Researcher: The target is egg-white cystatin, with this sequence: AGASGTTHRGNVQTWTPNSTTRPGFPIPMDTNDPKVRRAARFGVYRYNNSSNDLFLFKESRINKAMVQIVRGLKYMLNVEIGRTVCDKRGHSNLDSCDFQKKKKLKQMFRCYFEVWTIPWLQRVQVLVALCH

The starting design is a minibinder of 92 residues: FKYSKEYKKNIIAMAKALFSLGKEAAKAGDEEKAEENFEKLYMVFYLALTNVRKAGGRFKELEALEKEVTKYSKANGYAKIKKETEERLEAQ

Predicted complex (target, then binder):
């Protein structure tokens, strides 16, 4: 079969047999799925790595999750992240970091992450991390 | 977004296209491409069937297609791809 574009109708794209060279039809994911949370955590690592904040941030809520079959899985995630009590310079496990509770230390950002995983190569790459 | 008739139709179309591409690659002797398409196909089966089952539903047409693909895979030397793909997705 040859290549063709994805056909769009309303809010749902129609996938045709000829569009096999494009990313697959997006599959909604349960935001509580462990794979979704794990993908979100890689976005958080990317945010923390580039942040000048004194504290580590951590995913607080995953609002939406979609995945596309590409050469692997591309997760497309809407994630809220919040400042934790853990010092960025420490060797803290984020799972043990509580969120800041004091008003003047609280901070939250709404982020969009695209996280590409290739299961058969055990590879993960954050393609997009946009927080505001 | 729920498992609408339109969603299911698109999933089936994608799965059928991947199956066709995998079979064509196998016939052409391009084993790397064949395995890649069958891996993608089993990712579709795993994700879409798991999602519907979590919601308490059933995706009969996709289940039937998975059985057909698995029969082909056993007969044509791709039998291990299902298990390996599922294990990798579970480990993520």
């Amino acid at each position: 079969a040859g290549a063709s574009g994805t056909t769009h109708r309303g809010n749902v794209q129609t996938w045709t047999p000829n569009s096999t060279t494009r990313p697959g039809f997006p599959i909604p994911m349960d935001t509580n799925d462990p794979k979704v949370r794990r993908a979100a955590r890689f976005g958080v690592y990317r945010y923390n790595n580039s942040s000048n904040d004194l504290f580590l941030f951590k995913e607080s809520r995953i609002n939406k999750a979609m995945v596309q079959i590409v050469r692997g899985l591309k997760y497309m995630l809407n994630v809220e992240i919040g400042r934790t009590v853990c010092d960025k310079r420490g060797h803290s496990n984020l799972d043990s970091c509580d969120f800041q509770k004091k008003k003047k230390l609280k901070q939250m950002f709404r982020c969009y992450f695209e996280v590409w995983t290739i299961p058969w190569l055990q590879r993960v790459q954050v393609l997009v991390a946009l927080c505001h | 977004f729920k498992y609408s008739k339109e969603y299911k139709k698109n999933i089936i179309a994608m799965a059928k296209a991947l199956f066709s591409l995998g079979k064509e690659a196998a016939k052409a002797g391009d084993e790397e491409k064949a395995e890649e398409n069958f891996e993608k196909l089993y990712m579709v089966f795993y994700l879409a069937l798991t999602n519907v089952r979590k919601a308490g539903g059933r995706f009969k047409e996709l289940e039937a297609l998975e059985k057909e693909v698995t029969k082909y895979s056993k007969a044509n030397g791709y039998a291990k791809i299902k298990k390996e793909t599922e294990e990798r997705l579970e480990a993520q």

How does it sit on the target?

Modeller: Every structure here, and every verdict on binding, is computed rather than measured. On the binder's first helix, Tyr7, Asn10, Ile11 and Met14 gather around target Phe25, while binder Phe1 rests on target Pro28. On the second helix, Lys40, Met43, Val44 and Leu47 surround Ile69 on a target strand. The binder's far end reaches target Leu73, Pro119 and Trp120.

Researcher: The first candidate swaps the binder's phenylalanine 1 to valine and glutamate 6 to methionine. How does it fare?

Modeller: It is disfavored by the calculation. Valine offers less surface than the ring that lies on target Pro28, while Glu6 has no stable partner to lose. The new complex is too uncertain to say which swap matters.

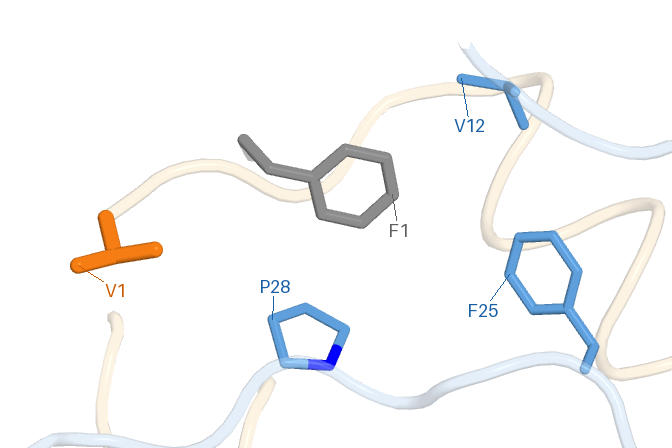
Phenylalanine 1 (gray) to valine (orange), overlaid on the earlier pose, with target Val12, Phe25 and Pro28 (blue). In every panel, a dashed line is a polar contact in that particular model; the text goes by what most predictions agree on, which may be fewer bonds.

Researcher: What about phenylalanine 1 to glutamate with alanine 13 to isoleucine?

Modeller: That is predicted to be very damaging. A charge replaces the ring beside target Pro28, and a branched side chain replaces a first-helix alanine that grazes target Trp15. Either could interfere, but no reliable arrangement emerges.

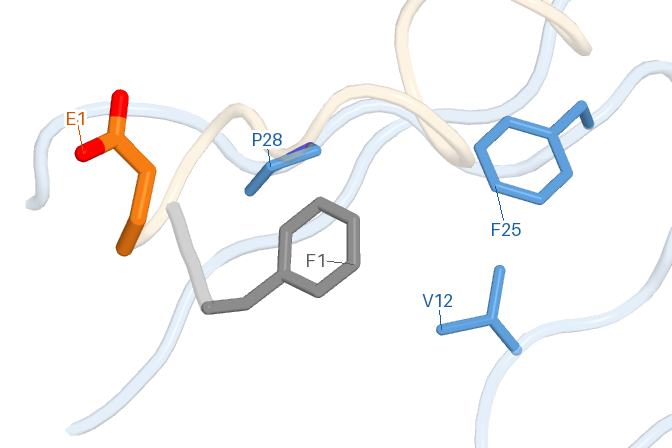
Phenylalanine 1 to glutamate, overlaid on the earlier pose, with target Val12, Phe25 and Pro28.

Researcher: And tyrosine 46 to phenylalanine, in the second helix?

Modeller: A much weaker binder is expected. Only a hydroxyl goes, from a residue that just brushes target Lys35, yet the binder's placement becomes uncertain. The contacts do not explain so large an effect.

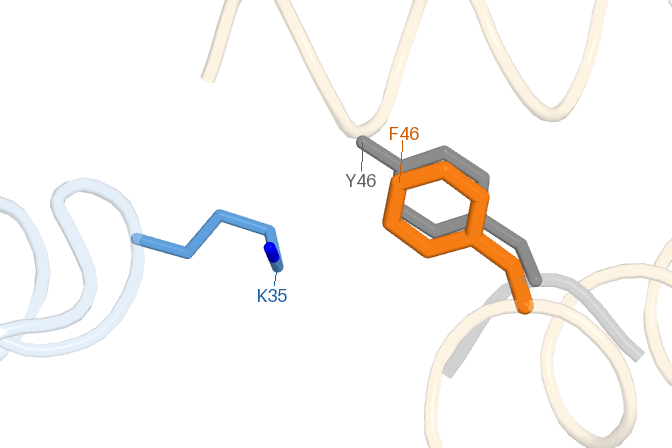
Tyrosine 46 to phenylalanine, with target Lys35.

Researcher: How about phenylalanine 1 to methionine and methionine 14 to tryptophan?

Modeller: The calculation disfavors the pair. Flexible Met14 fits among target Trp15, Gly24 and Phe25, where a rigid double ring may be awkward. But the ring on target Pro28 also goes, and there is no dependable structure to consult.

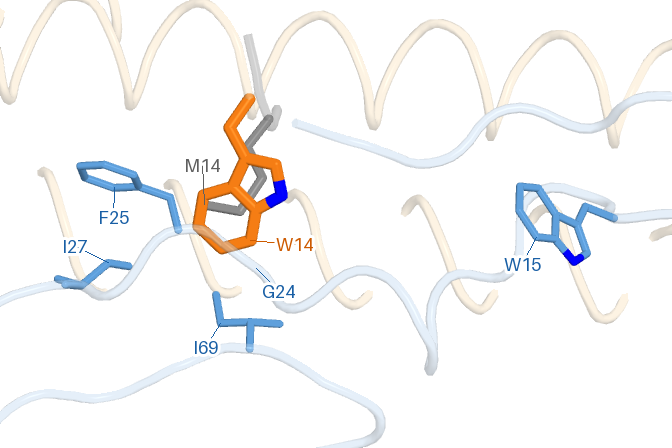
Methionine 14 to tryptophan, with target Trp15, Gly24 and Phe25.

Researcher: What does valine 44 to isoleucine do?

Modeller: It is strongly disfavored. Val44 lies against target Ile69, and isoleucine keeps its hydrophobic character while adding one carbon. The spot may be sensitive to shape, though the new contacts cannot be trusted.

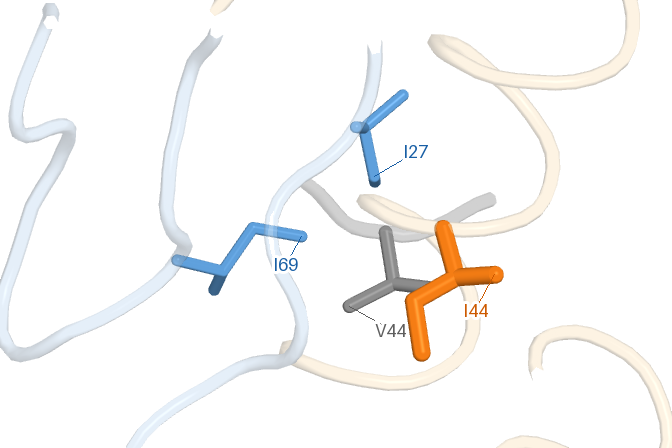
Valine 44 to isoleucine, with target Ile27 and Ile69.

Researcher: Take glutamate 6 to phenylalanine with isoleucine 11 to threonine.

Modeller: Together they are predicted to be highly damaging. Ile11 meets target Phe25 and Ile27, a greasy patch that probably suits polar threonine poorly. Position 6 has no lasting contact beforehand, but with both changed and the pose unresolved, either could be responsible.

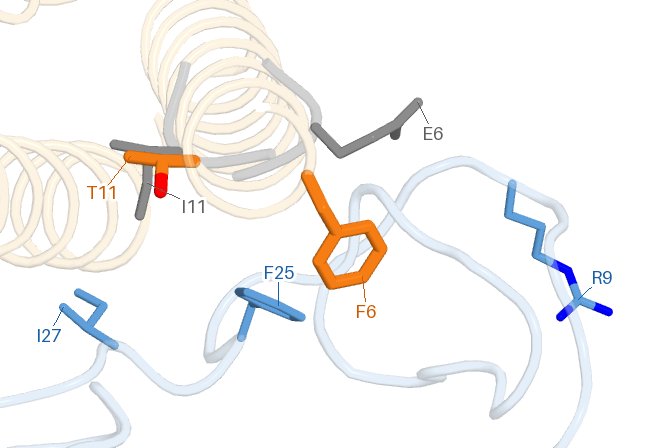
Isoleucine 11 to threonine and glutamate 6 to phenylalanine, with target Arg9, Phe25 and Ile27.

Researcher: And asparagine 10 to phenylalanine with arginine 88 to tyrosine?

Modeller: This candidate is expected to bind far more weakly. Asn10 touches target Phe25, and Arg88, in the fourth helix, leans on target Trp120. Aromatic rings could in principle stack with both, but no convincing complex forms. The starting design remains the running best.

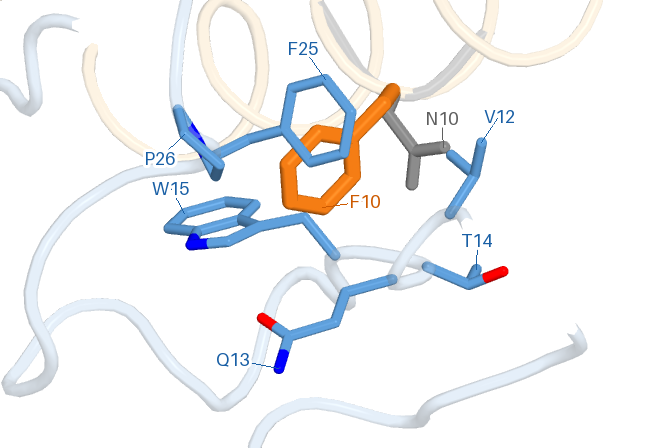
Asparagine 10 to phenylalanine, overlaid on the earlier pose, with target Trp15, Phe25 and Pro26.

Researcher: What about leucine 18 to tyrosine, in the first helix?

Modeller: It is predicted to be advantageous, and becomes the running best. Leucine makes no consistent contact, whereas tyrosine just reaches target Trp15 and Gly24. The longer aromatic side chain may extend the edge of the interface, although so light a touch is only a partial explanation.

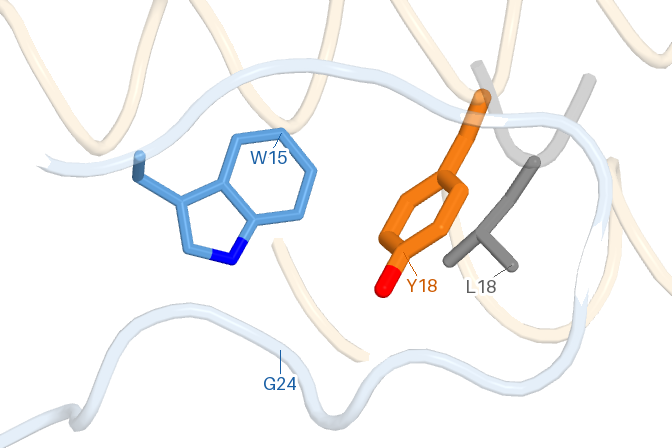
Leucine 18 to tyrosine, with target Trp15 and Gly24.

Researcher: With Tyr18 carried forward, how does valine 44 to tryptophan fare?

Modeller: A weaker binder is expected. Tryptophan keeps target Ile69 and adds target Phe25 and Ile27, but binder Lys40 loses target Ile69 and binder Leu47 loses target Ile27. The large ring seems to gain its contacts at its neighbours' expense.

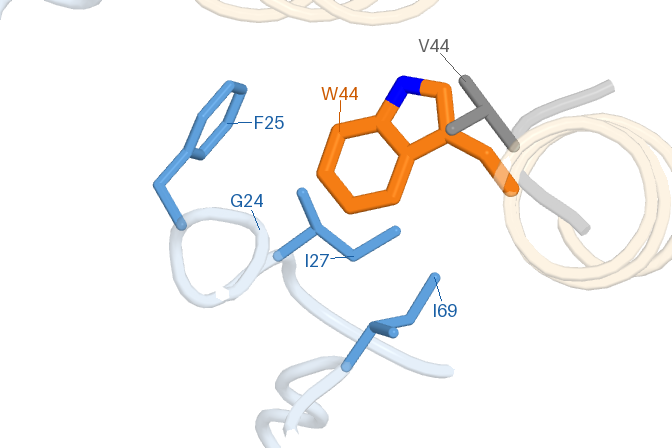
Valine 44 to tryptophan, with target Phe25, Ile27 and Ile69.

Researcher: And lysine 40 to arginine?

Modeller: The calculation disfavors it. Arginine retains target Ile69, reaches target Thr21 and Val70, and hydrogen bonds to the target backbone at Arg22 and Val70. Meanwhile binder Tyr7 leaves target Phe25, and binder Ala17 leaves target Pro17. Those first-helix losses may outweigh the new bonds.

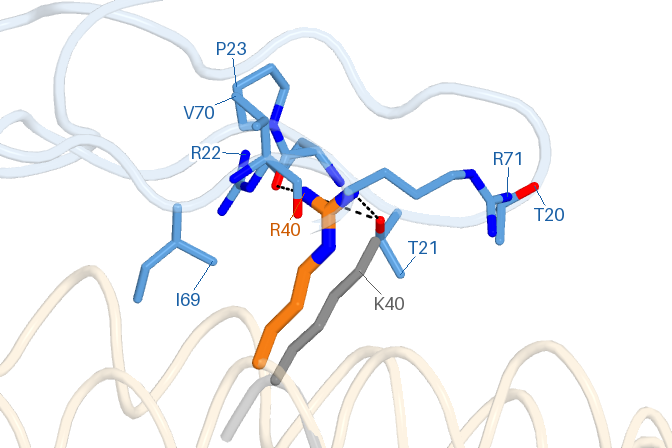
Lysine 40 to arginine, with target Thr21, Arg22, Ile69 and Val70.

Researcher: What of lysine 40 to serine with arginine 88 to methionine?

Modeller: The prediction is severe damage, with no settled pose. Serine may be too short to cover target Ile69 as lysine does, and methionine removes the positive charge beside target Trp120. Their effects cannot be separated.

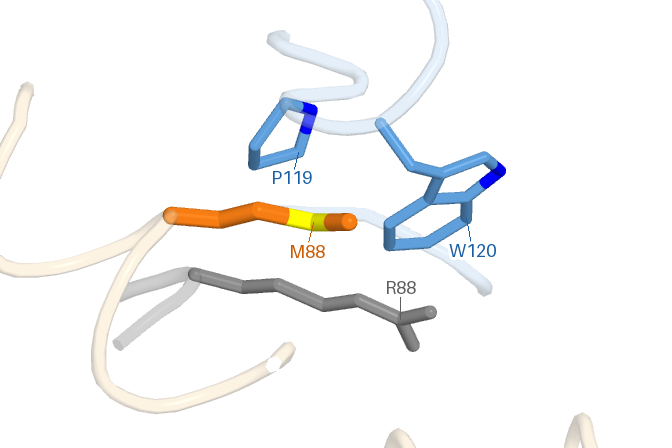
Arginine 88 to methionine, with target Pro119 and Trp120.

Researcher: How about phenylalanine 1 to methionine with methionine 14 to isoleucine?

Modeller: The calculation strongly disfavors that. In the running best, Met14 spans target Trp15, Gly24, Phe25 and Ile27, which shorter, branched isoleucine might not manage. The Phe1 ring is missing too, and the resulting geometry is doubtful.

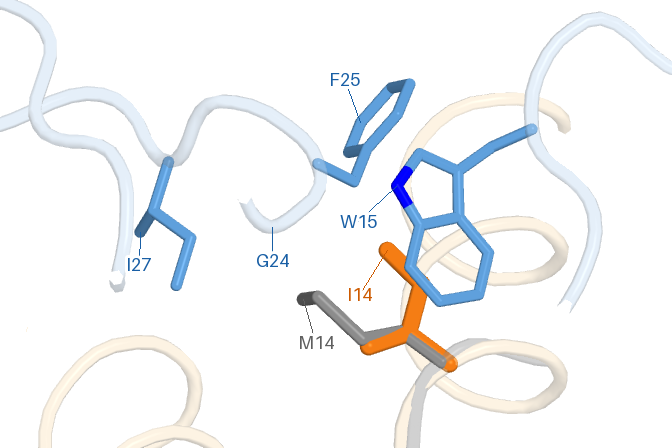
Methionine 14 to isoleucine, overlaid on the earlier pose, with target Trp15, Gly24, Phe25 and Ile27.

Researcher: And leucine 21 to aspartate, in the first helix?

Modeller: It is predicted to be tolerated, with essentially no change, and is not kept. Leucine skims target Asn18 and Ser19, while aspartate forms a salt bridge with target Arg22. That gain may be offset as binder Met14 loses target Trp15 and binder Ala17 loses target Pro17.

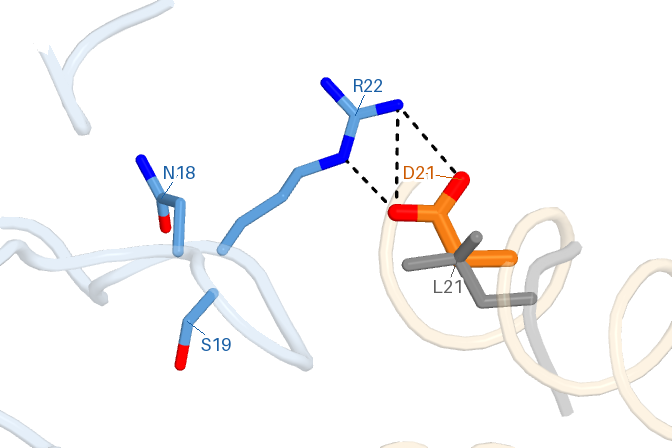
Leucine 21 to aspartate, with target Asn18, Ser19 and Arg22.

Researcher: Consider phenylalanine 1 to glutamine with leucine 47 to phenylalanine.

Modeller: Binding is expected to weaken. Leu47 nestles against target Ile27 and Met29, where a ring might crowd, and polar glutamine may cover target Pro28 poorly. Without a credible pose, both ideas stay tentative.

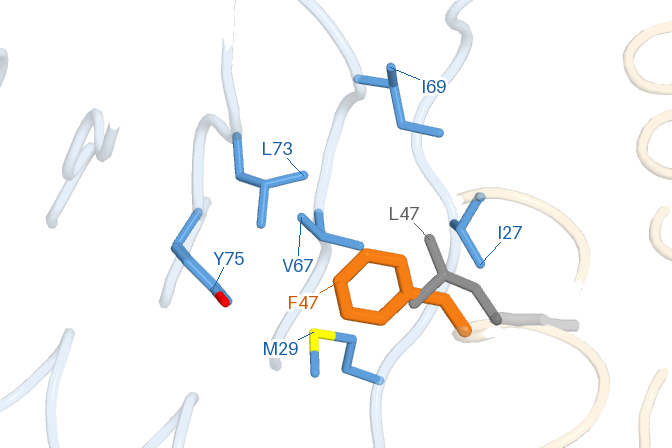
Leucine 47 to phenylalanine, with target Ile27, Met29 and Ile69.

Researcher: What does phenylalanine 1 to methionine do alone?

Modeller: It is predicted to be damaging, and leaves the placement unclear. Methionine is hydrophobic too, so target Pro28 probably prefers a flat aromatic face. The candidate that also carries Ile14 fares worse still, suggesting that swap has its own cost.

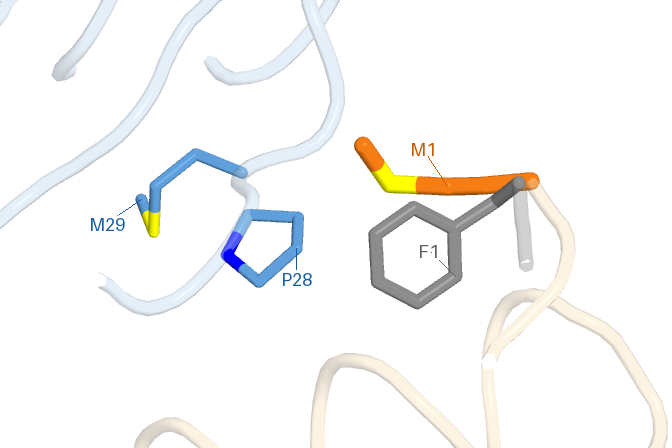
Phenylalanine 1 to methionine, overlaid on the earlier pose, with target Pro28 and Met29.

Researcher: And asparagine 51 to serine with leucine 89 to alanine?

Modeller: They are heavily disfavored. Asn51 hydrogen bonds to the backbone of target Pro28, and Leu89 covers target Leu73. Both replacements are shorter and may fail to reach, though the prediction is too unsure to show it.

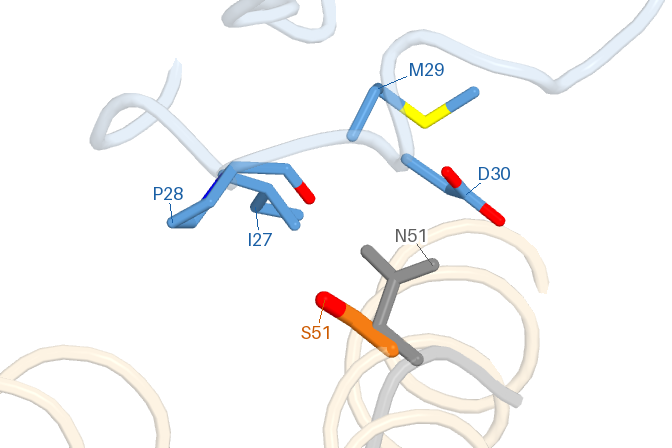
Asparagine 51 to serine, overlaid on the earlier pose, with target Pro28 and Met29.

Researcher: How about arginine 88 to lysine with glutamine 92 to isoleucine?

Modeller: A much stronger binder is expected, and both swaps join the running best. Lysine keeps the positive charge and the contact with target Trp120. At the binder's tip, isoleucine gives up hydrogen bonds with target Arg38 and Tyr75, resting against that arginine and staying on target Pro119. Far away, binder Phe1 gains target Met29 and Asp30, and binder Tyr3 gains target Ile27, which binder Ile11 releases. The binder seems to resettle, and neither swap can take sole credit.

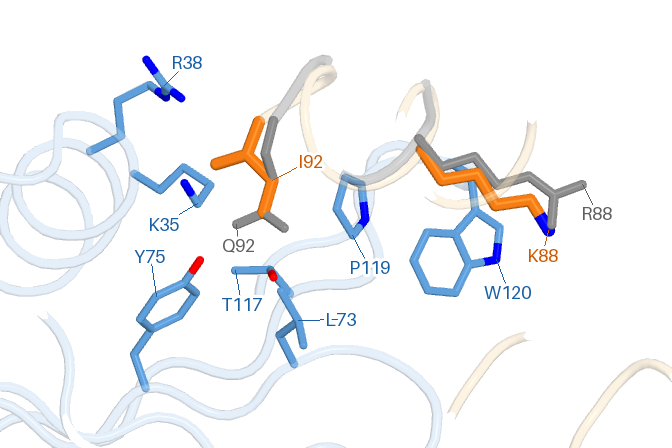
Glutamine 92 to isoleucine and arginine 88 to lysine, with target Arg38, Tyr75, Pro119 and Trp120.

Researcher: From there, what about tyrosine 3 to phenylalanine and serine 73 to methionine?

Modeller: That pair is predicted to be very damaging. Tyr3, in the binder's opening loop, lies on target Ile27 and Pro28 and hydrogen bonds to that proline's backbone; phenylalanine holds none of these contacts. Position 73, in the third helix, has no steady contact either way, so the lost hydroxyl is the likelier cause, though it is not isolated.

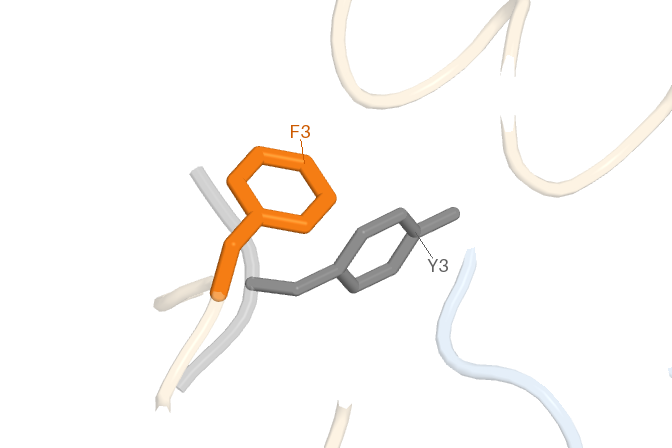
Tyrosine 3 to phenylalanine, with the old binder overlaid on the new pose and no target residue near enough to draw.

Researcher: And leucine 89 to methionine?

Modeller: It is strongly disfavored by the calculation. Methionine still touches target Leu73, but binder Phe1 loses target Asp30, and binder Tyr3 loses target Ile27 and its hydrogen bond to target Pro28. Leucine's branched shape may help set the angle of the whole binder.

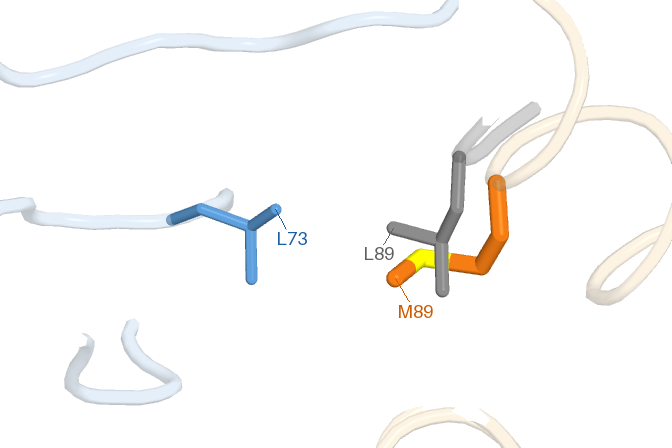
Leucine 89 to methionine, with target Leu73.

Researcher: Which design is best overall?

Modeller: The one combining leucine 18 to tyrosine, arginine 88 to lysine and glutamine 92 to isoleucine. It is expected to bind far more strongly than the start, and its interface is confidently predicted: FKYSKEYKKNIIAMAKAYFSLGKEAAKAGDEEKAEENFEKLYMVFYLALTNVRKAGGRFKELEALEKEVTKYSKANGYAKIKKETEEKLEAI

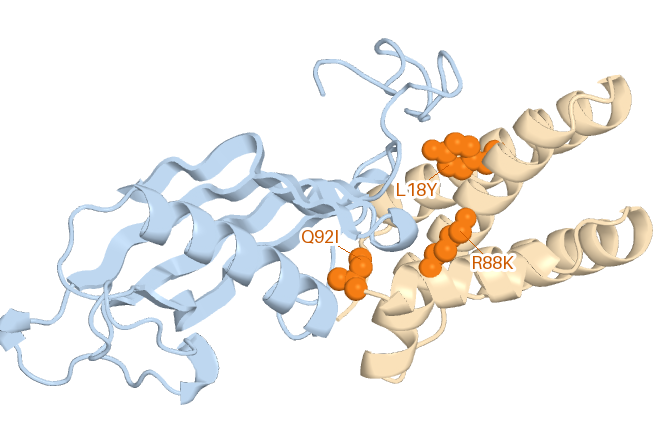
The final complex, with the target pale blue, the binder pale orange and the changed side chains as orange spheres.

Researcher: What does this target want from a binder?

Modeller: The predictions favor aromatic and hydrophobic cover for the target loop from Phe25 to Met29, supplied by binder Phe1, Tyr3, Tyr7, Ile11 and flexible Met14. Binder Tyr3 and Asn51 add hydrogen bonds to that loop's backbone, and binder Tyr18 reaches target Trp15. Around target Ile69, the favored binder set is Lys40, Met43, compact Val44 and Leu47. At the far end, the predictions favor leucine at binder position 89 against target Leu73 and, as a pair, positive Lys88 by target Trp120 and hydrophobic Ile92 by target Pro119.

They argue against removing the binder's ring at position 1 or its hydroxyl at 46, enlarging Val44, and assuming that similar residues are interchangeable at 40 or 89. Extra local contacts are no guarantee of a predicted gain when established ones slip elsewhere.